# Edits to a nanobody against a Kiloniella SmpA/OmlA protein

The target is a lipoprotein SmpA/OmlA domain-containing protein from Kiloniella.

Target sequence: MTRFKLLTQLLTVSGFLFLPINNIAFANPINPYPEKIKEALVKYNIDESKITSQKTIRDFRNKRRIFGYDTYIWFEDCKGYLQIVQHRFGRVDQIYTIGECKFPGIESF

Starting nanobody (VHH), numbered sequentially along the chain: EVQLVESGGGLVQPGGSLTLSCAASGFTVEDYLMAWYRQAPGKKRELVAGIPPYVGPLYMDSVKGRFTISRDNAKNSVYLQMNSLRAEDTAVYYCARLDPDPDRHKPEIHWGQGTLVTVSS

The two are predicted to dock like this:
Amino acid sequence: MTRFKLLTQLLTVSGFLFLPINNIAFANPINPYPEKIKEALVKYNIDESKITSQKTIRDFRNKRRIFGYDTYIWFEDCKGYLQIVQHRFGRVDQIYTIGECKFPGIESF
Amino acid sequence: EVQLVESGGGLVQPGGSLTLSCAASGFTVEDYLMAWYRQAPGKKRELVAGIPPYVGPLYMDSVKGRFTISRDNAKNSVYLQMNSLRAEDTAVYYCARLDPDPDRHKPEIHWGQGTLVTVSS
Repeated sequence: MTRFKLLTQLLTVSGFLFLPINNIAFANPINPYPEKIKEALVKYNIDESKITSQKTIRDFRNKRRIFGYDTYIWFEDCKGYLQIVQHRFGRVDQIYTIGECKFPGIESF
Repeated sequence: EVQLVESGGGLVQPGGSLTLSCAASGFTVEDYLMAWYRQAPGKKRELVAGIPPYVGPLYMDSVKGRFTISRDNAKNSVYLQMNSLRAEDTAVYYCARLDPDPDRHKPEIHWGQGTLVTVSS
């Protein structure tokens, strides 16, 4: 089944909008539940001052409705990113890293 | 059925270039996190480069500046352009699709069969 992921025109595309994580409360029209991202970062003791870029995309699994939200977070001190996968109502379903970023309690792939 | 078929591997001299291709079927590459991994003899399979949906690519330090991952949605294919090849780049290279799996706490990874790259004088 073909999946379609809608990427909005807002300036988070390609990851060059350097907003500190505490600026997540500013409007982010792609992720309606940004507080759940903050909660996850706090839970795993992730140093928000190290974040260089953050990007959320909408996941449309069958082109009819939003399946969820995938948030990618990059850090200045490691190669790779943290991926936070949210249900369409904001619950964090998965958190893991891709590449060389390591955080206690978070599995890497 | 999800299928990933790699091609373009071969023997190349140090400093040479190769382009690896990954032809995908059963899904649209645009919609998924696609990646190249490699496995050298006696080593664990390791990430080389990744290309998430609609965001910029990711490269490991060992290949940054030399390798480029790209996607051609019209051909439903992913590529790895490898330049300035070194002996330590010798490995079997695997195309992968990484799925979030909401019923598990880790992604499901779909692998291709691999293509061998040998960098030798």

All structures and binding changes described here are computed predictions, not measurements.

Step 1. According to the structural model, Pro53→Val in CDR2, together with Pro100→Leu and Ile109→Leu in CDR3, increases binding to the target. The starting nanobody cannot be placed reliably, whereas the variant sets Val53 against target Arg61, Leu100 against target Tyr96 and Leu109 against target Phe109. Leucine suits aromatic surfaces, and removing prolines may let the loops adjust, although this step does not separate the edits. The variant becomes the parent, the design on which further edits are made.

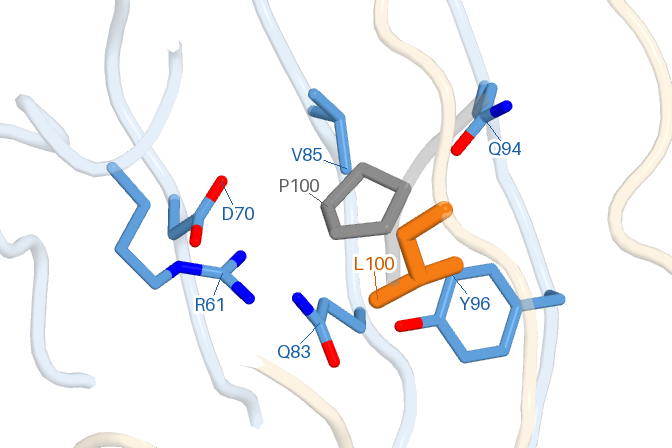
Pro100→Leu, with the old side chain in gray, the new one in orange and target residues, including Arg61, Gln94 and Tyr96, in blue. The close-ups each come from a single predicted structure, whose polar contacts are dashed; a bond that most other predictions lack is treated as absent in the text.

Step 2. With Glu30→Ser and Val53→Ile, the binder is predicted to perform like the parent. Glu30 in CDR1 has no stable partner, while Ser30 forms a backbone hydrogen bond with target Arg61. Ile53 rests on that arginine just as valine does, which suggests room for a slightly larger branched side chain. The added hydrogen bond brings no evident net benefit, and the parent is retained.

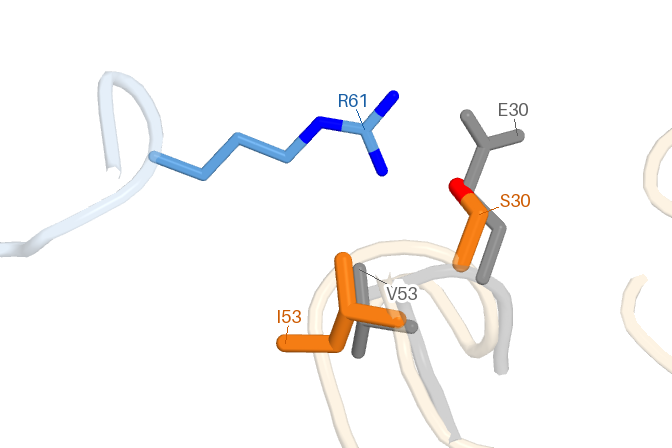
Val53→Ile and Glu30→Ser, shown with target Arg61.

Step 3. For the variant with Asp99→Val and Glu108→Tyr, predicted binding improves greatly. The direct contacts of these CDR3 residues explain little: position 99 has no lasting contact before or after, and Tyr108 only grazes target Phe109, where the glutamate had no partner. In CDR2, however, binder Tyr54 now lies against target Tyr72. Removing two negative charges may favor a loop shape that seats the whole nanobody better, but neither edit can be credited alone. Both are carried forward.

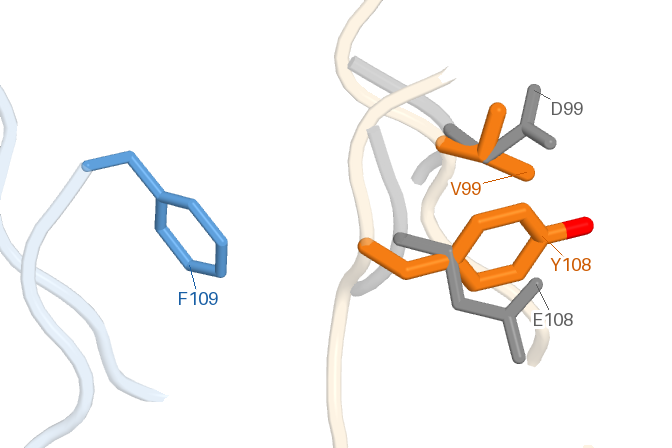
Glu108→Tyr and Asp99→Val, shown with target Phe109.

Step 4. In the model, Glu30→Ser on its own leaves binding essentially unaffected. Neither residue holds a contact with the target in this parent, and the hydrogen bond seen in step 2 does not recur. Binder position 30 appears to be peripheral, so the loss of its charge matters little. The edit is not kept.

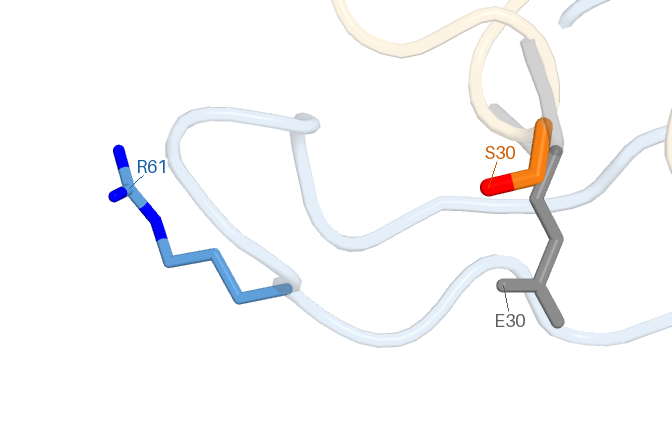
Glu30→Ser, shown with target Arg61.

Step 5. With Asp31→Glu in CDR1, the binder is expected to perform about as well as the parent. Asp31 only brushes target Arg61, whereas Glu31 makes a backbone hydrogen bond with it. The edit preserves the charge and adds one methylene group, and this small adjustment apparently has little bearing on the interface as a whole. Aspartate stays.

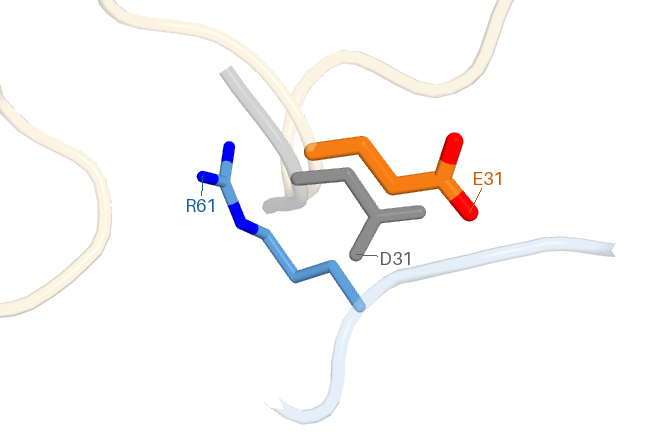
Asp31→Glu, shown with target Arg61.

Step 6. For the Leu33→Phe variant, computed binding improves. Both side chains sit against target Ile98, but with phenylalanine new contacts appear elsewhere: binder Asp31 forms a backbone hydrogen bond with target Arg61, binder Met60 meets target Lys79, and binder Pro107 meets target Gln94. The broader ring may fill the space over the nonpolar isoleucine more completely and so settle the surrounding loops. Phe33 enters the parent.

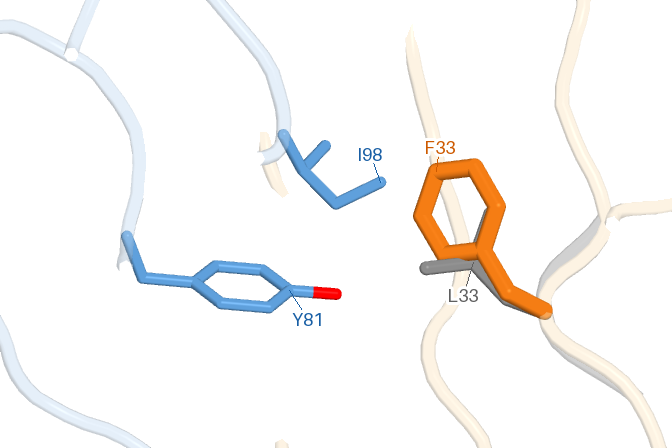
Leu33→Phe, shown with target Tyr81 and Ile98.

Step 7. The model indicates that Asp101→Asn with Pro107→Leu leaves binding much as it is. Leu107 covers the same target residues as the proline, namely Gln94, Tyr96 and Phe109, while Asn101 gives up the aspartate's marginal contact with target Gln94. Binder Tyr37 also loses its packing with target Phe109, and binder Leu100 with target Tyr96. Leucine seems an adequate nonpolar substitute at 107, but the pair offers no gain and is set aside.

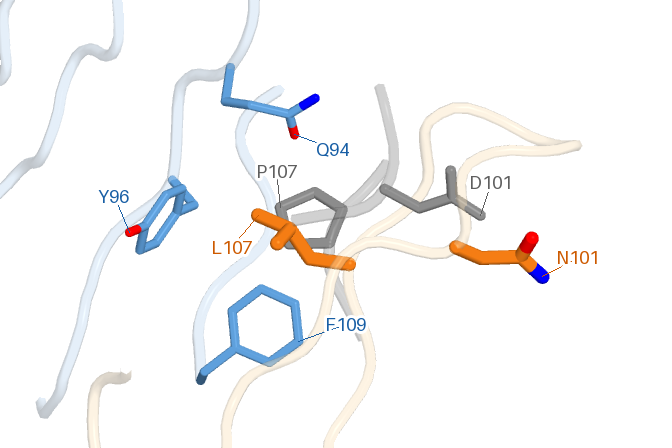
Pro107→Leu and Asp101→Asn, shown with target Gln94, Tyr96 and Phe109.

Step 8. Carrying Val55→Tyr and Asp101→Glu, the binder is predicted to underperform the parent by a wide margin. Tyr55 keeps the valine's contacts with target Tyr72 and Trp74 and also reaches target Lys55. Glu101 turns a faint contact with target Gln94 into a backbone hydrogen bond, and further packing appears at target Lys79, Tyr81 and Gln94. Against these gains, binder Asp31 and Val53 both lose their hold on target Arg61. The bulky ring may tilt the nanobody away from that arginine, though the glutamate could also contribute. Neither edit is kept.

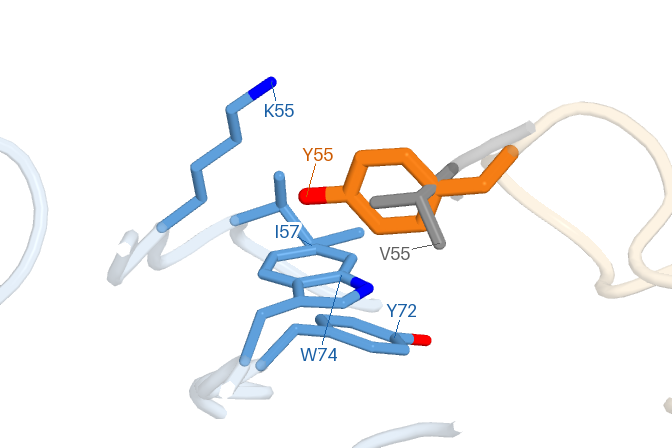
Val55→Tyr, shown with target Lys55, Ile57, Tyr72 and Trp74.

Step 9. For the Val55→Trp variant, modelled binding deteriorates. Tryptophan adds target Lys55 and Tyr81 to the valine's partners, Tyr72 and Trp74. Yet binder Asp31 and Val53 no longer pack against target Arg61, binder Tyr37 leaves target Phe109, and binder Asp61 comes close to the similarly charged target Glu100. This single edit supports the inference that a large aromatic residue at 55 gains local contact at the expense of the overall fit. Valine is retained.

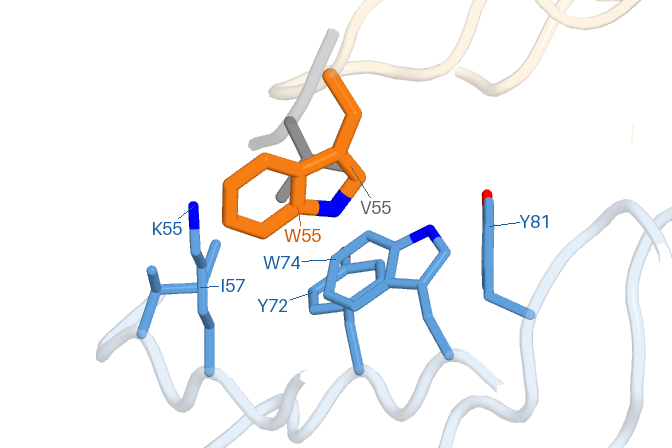
Val55→Trp, shown with target Lys55, Ile57, Tyr72, Trp74 and Tyr81.

Step 10. According to the model, Leu109→Ile, a return to the starting residue, sharply decreases binding. Leucine lies against target Phe109, but isoleucine scarcely reaches it. Binder Asp31 and Val53 again lose target Arg61, while binder Asp61 gains packing with target Lys79. Because the two side chains are isomers, shape is the likely cause: branching next to the backbone may keep isoleucine from meeting the ring properly. The result suggests that Leu109 contributes to the gain in step 1, and it stays.

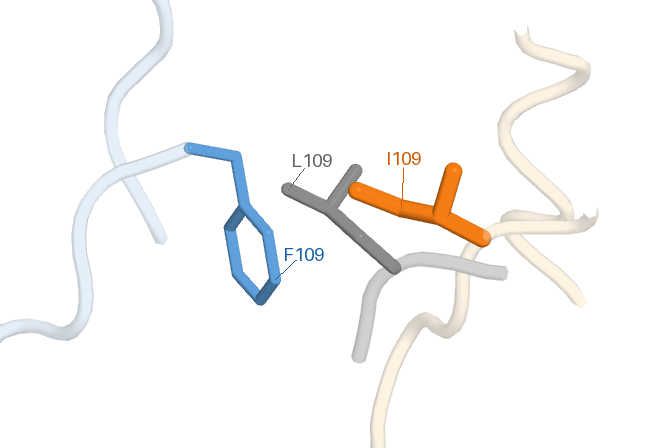
Leu109→Ile, shown with target Phe109.

Step 11. With Pro52→Tyr, Tyr59→Asn and Tyr108→Asn, the binder falls far below the parent in predicted binding. Pro52 rests on target Tyr81, whereas Tyr52 meets target Tyr72 instead. Position 59 remains in slight contact with target Lys79, and Asn108 loses the tyrosine's light touch on target Phe109. The interface rearranges: binder Phe33 and Val55 take up target Tyr81, binder Tyr54 gains a backbone hydrogen bond with target Lys55, and binder Asp31 and Val53 release target Arg61. Replacing the compact, rigid proline plausibly reshapes CDR2, but its effect is not isolated. All three edits are dropped.

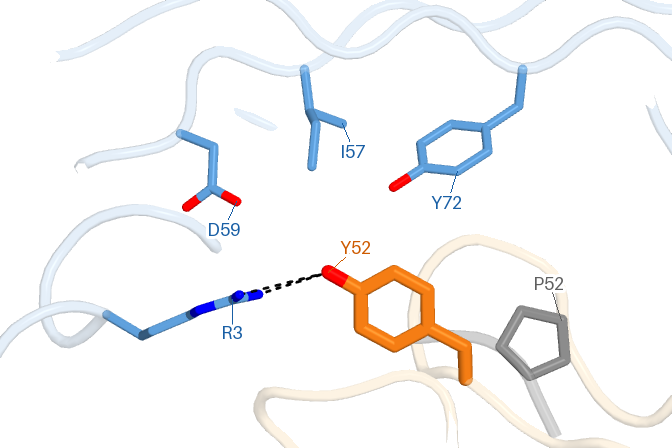
Pro52→Tyr, with the old binder laid onto the new pose, shown with target Ile57, Asp59 and Tyr72.

Step 12. For the Thr28→Ser variant, binding is expected to persist unchanged. Neither side chain engages the target in any sustained way. Removing a methyl group from a polar CDR1 residue outside the interface presumably alters little, and the parent stands.

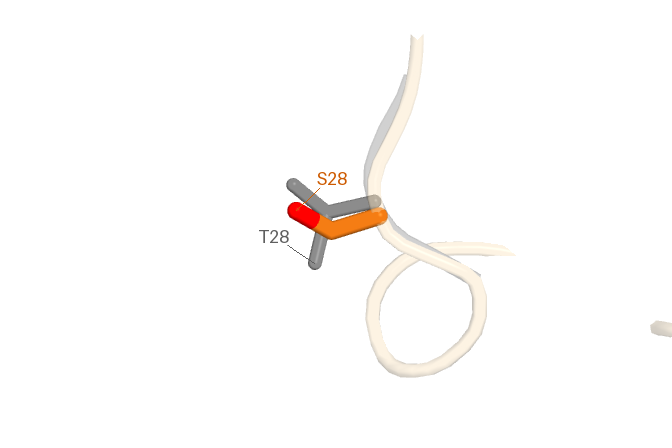
Thr28→Ser, with no target residue near enough to be drawn.

Step 13. In the structural model, Asp31→Leu with Leu58→Arg greatly decreases binding. In the parent, Asp31 engages target Arg61, and Leu58 nestles against target Lys79, Gly80 and Ile98. The variant has no dependable placement, so its contacts cannot be read. Arginine at 58 would put a long, positive side chain beside a target lysine and in place of nonpolar packing, a plausible liability, but the leucine at 31 may share responsibility. Both edits are discarded.

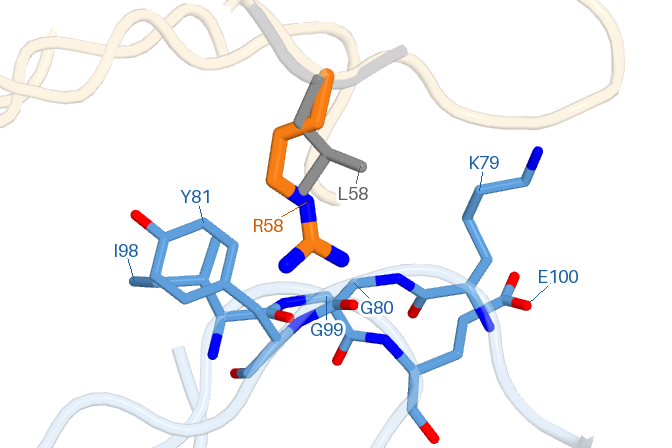
Leu58→Arg, with the variant laid onto the earlier design's pose, shown with target Lys79, Gly80, Tyr81, Ile98 and Glu100.

Step 14. With Pro52→Leu and Leu98→Ile, the binder is computed to underperform the parent severely. The parent's Pro52 lies on target Tyr81, and its Leu98 on target Tyr96 and Phe109, but the model finds no convincing arrangement for the variant. The edits echo the proline replacement of step 11 and the isomer swap of step 10. Either could disturb a close fit against aromatic rings, and their shares cannot be separated. The parent is kept.

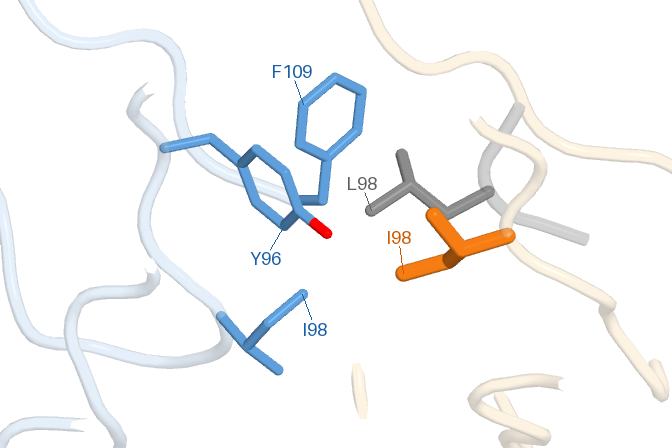
Leu98→Ile, shown with target Tyr96, Ile98 and Phe109.

Step 15. For the Val53→Gly variant, predicted binding deteriorates greatly. Glycine has no side chain to replace the valine's packing against target Arg61. Binder Asp31 also loses its backbone hydrogen bond with that arginine, binder Tyr54 leaves target Asp70, and binder Met60 leaves target Lys79. A side chain at 53 probably helps support the arginine, and glycine may also make CDR2 too flexible. Valine remains.

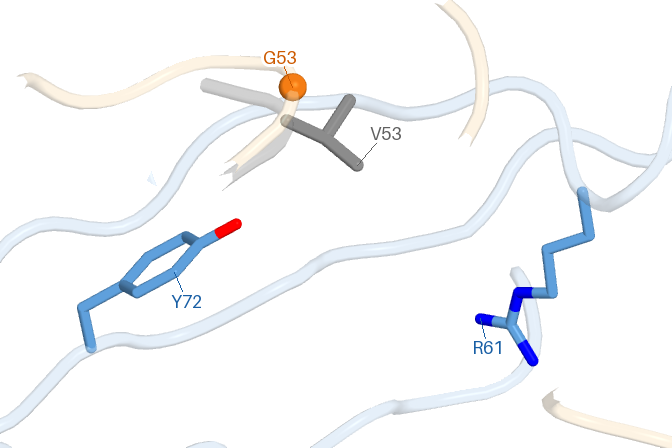
Val53→Gly, shown with target Arg61 and Tyr72.

Step 16. The model suggests that Val55→Ile, Asp103→Glu and Pro107→Arg together leave binding about the same. Ile55 keeps target Tyr72 and Trp74 and adds Tyr81, while position 103 stays out of steady contact. Arg107 preserves the proline's packing with target Tyr96 and Phe109, hydrogen-bonds to target Gln94 and forms a salt bridge with target Glu107. Binder Lys106 loses its own bridge to that glutamate, so one ion pair may simply replace another. The edits are not adopted.

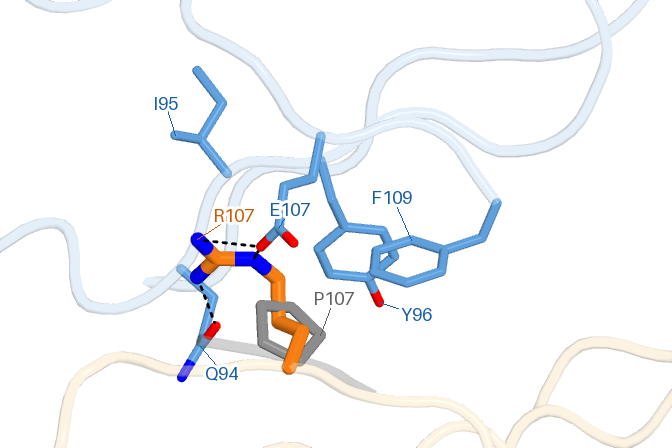
Pro107→Arg, shown with target Gln94, Tyr96, Glu107 and Phe109.

Step 17. With Asp31→Gln, the binder is predicted to match the parent. Aspartate packs against target Arg61 and shares a backbone hydrogen bond with it, whereas glutamine makes only glancing contact. Neither the negative charge nor that bond therefore seems essential, and their loss alone is unlikely to account for the earlier declines. The parent is unchanged.

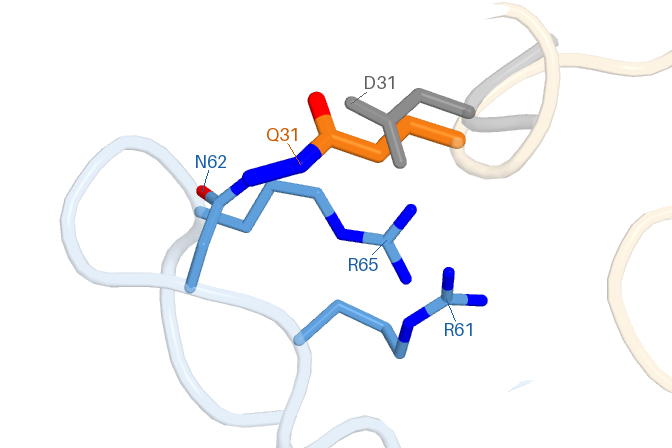
Asp31→Gln, shown with target Arg61, Asn62 and Arg65.

Step 18. For the variant with Val53→Thr and Leu100→Glu, modelled binding holds roughly steady. Threonine only skims target Arg61 and Tyr72, but it retains the branched shape of valine, which may preserve the loop in a way glycine cannot. Glu100 lies against target Tyr96 as leucine does and adds a hydrogen bond to it. Each edit may be harmless, or one may offset the other. Neither is carried forward.

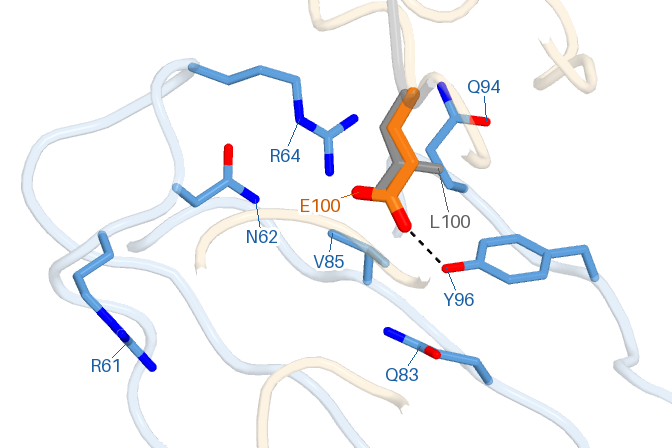
Leu100→Glu, shown with target residues including Arg61, Gln94 and Tyr96.

The best design overall is the one from step 6, which carries Leu33→Phe, Pro53→Val, Asp99→Val, Pro100→Leu, Glu108→Tyr and Ile109→Leu. Its interface is modelled with confidence, and its predicted binding is far better than that of the starting nanobody.

Final sequence: EVQLVESGGGLVQPGGSLTLSCAASGFTVEDYFMAWYRQAPGKKRELVAGIPVYVGPLYMDSVKGRFTISRDNAKNSVYLQMNSLRAEDTAVYYCARLVLDPDRHKPYLHWGQGTLVTVSS

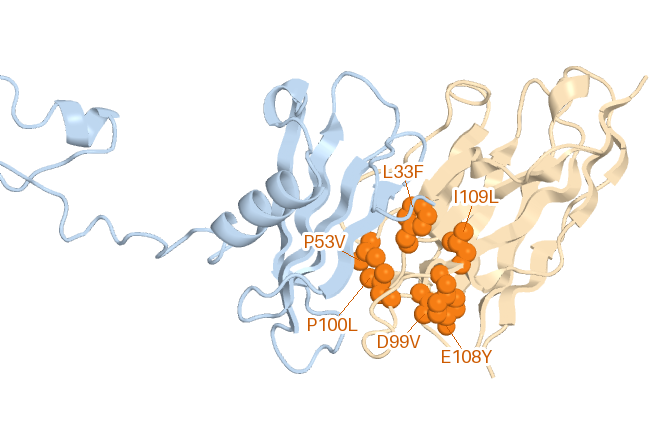
The final complex, with the target in pale blue, the binder in pale orange and the side chains that differ from the start as orange spheres.

The predictions favor a binder that covers the target's aromatic-rich strands with closely fitting nonpolar side chains. In CDR3, Leu98, Leu100, Pro107 and Leu109 together cover target Tyr96 and Phe109, helped by framework Tyr37. Leucine is strongly preferred to isoleucine at 109, whereas 100 and 107 accept long charged residues that preserve the packing, at least in the combinations tried. Phenylalanine is favored over leucine at binder position 33, against target Ile98. Val99 and Tyr108 are jointly favored over acidic residues despite having little direct contact.

In CDR2, the predictions favor a small branched residue at 53 beside target Arg61, and valine or isoleucine at 55 against target Tyr72 and Trp74. Binder Tyr54, which is never varied, spans target Ile57, Asp59, Asp70 and Tyr72. Binder Pro52 on target Tyr81 and binder Leu58 on target Lys79, Gly80 and Ile98 are best preserved, as is binder Leu98, although that evidence comes from combined edits. Salt bridges join binder Asp61 to target Lys79 and binder Lys106 to target Glu107, and binder positions 28, 30 and 31 tolerate the polar substitutions tried. The predictions disfavor glycine at 53, bulky aromatics at 55, and edits that add local contacts while pulling both CDR1 and CDR2 away from target Arg61.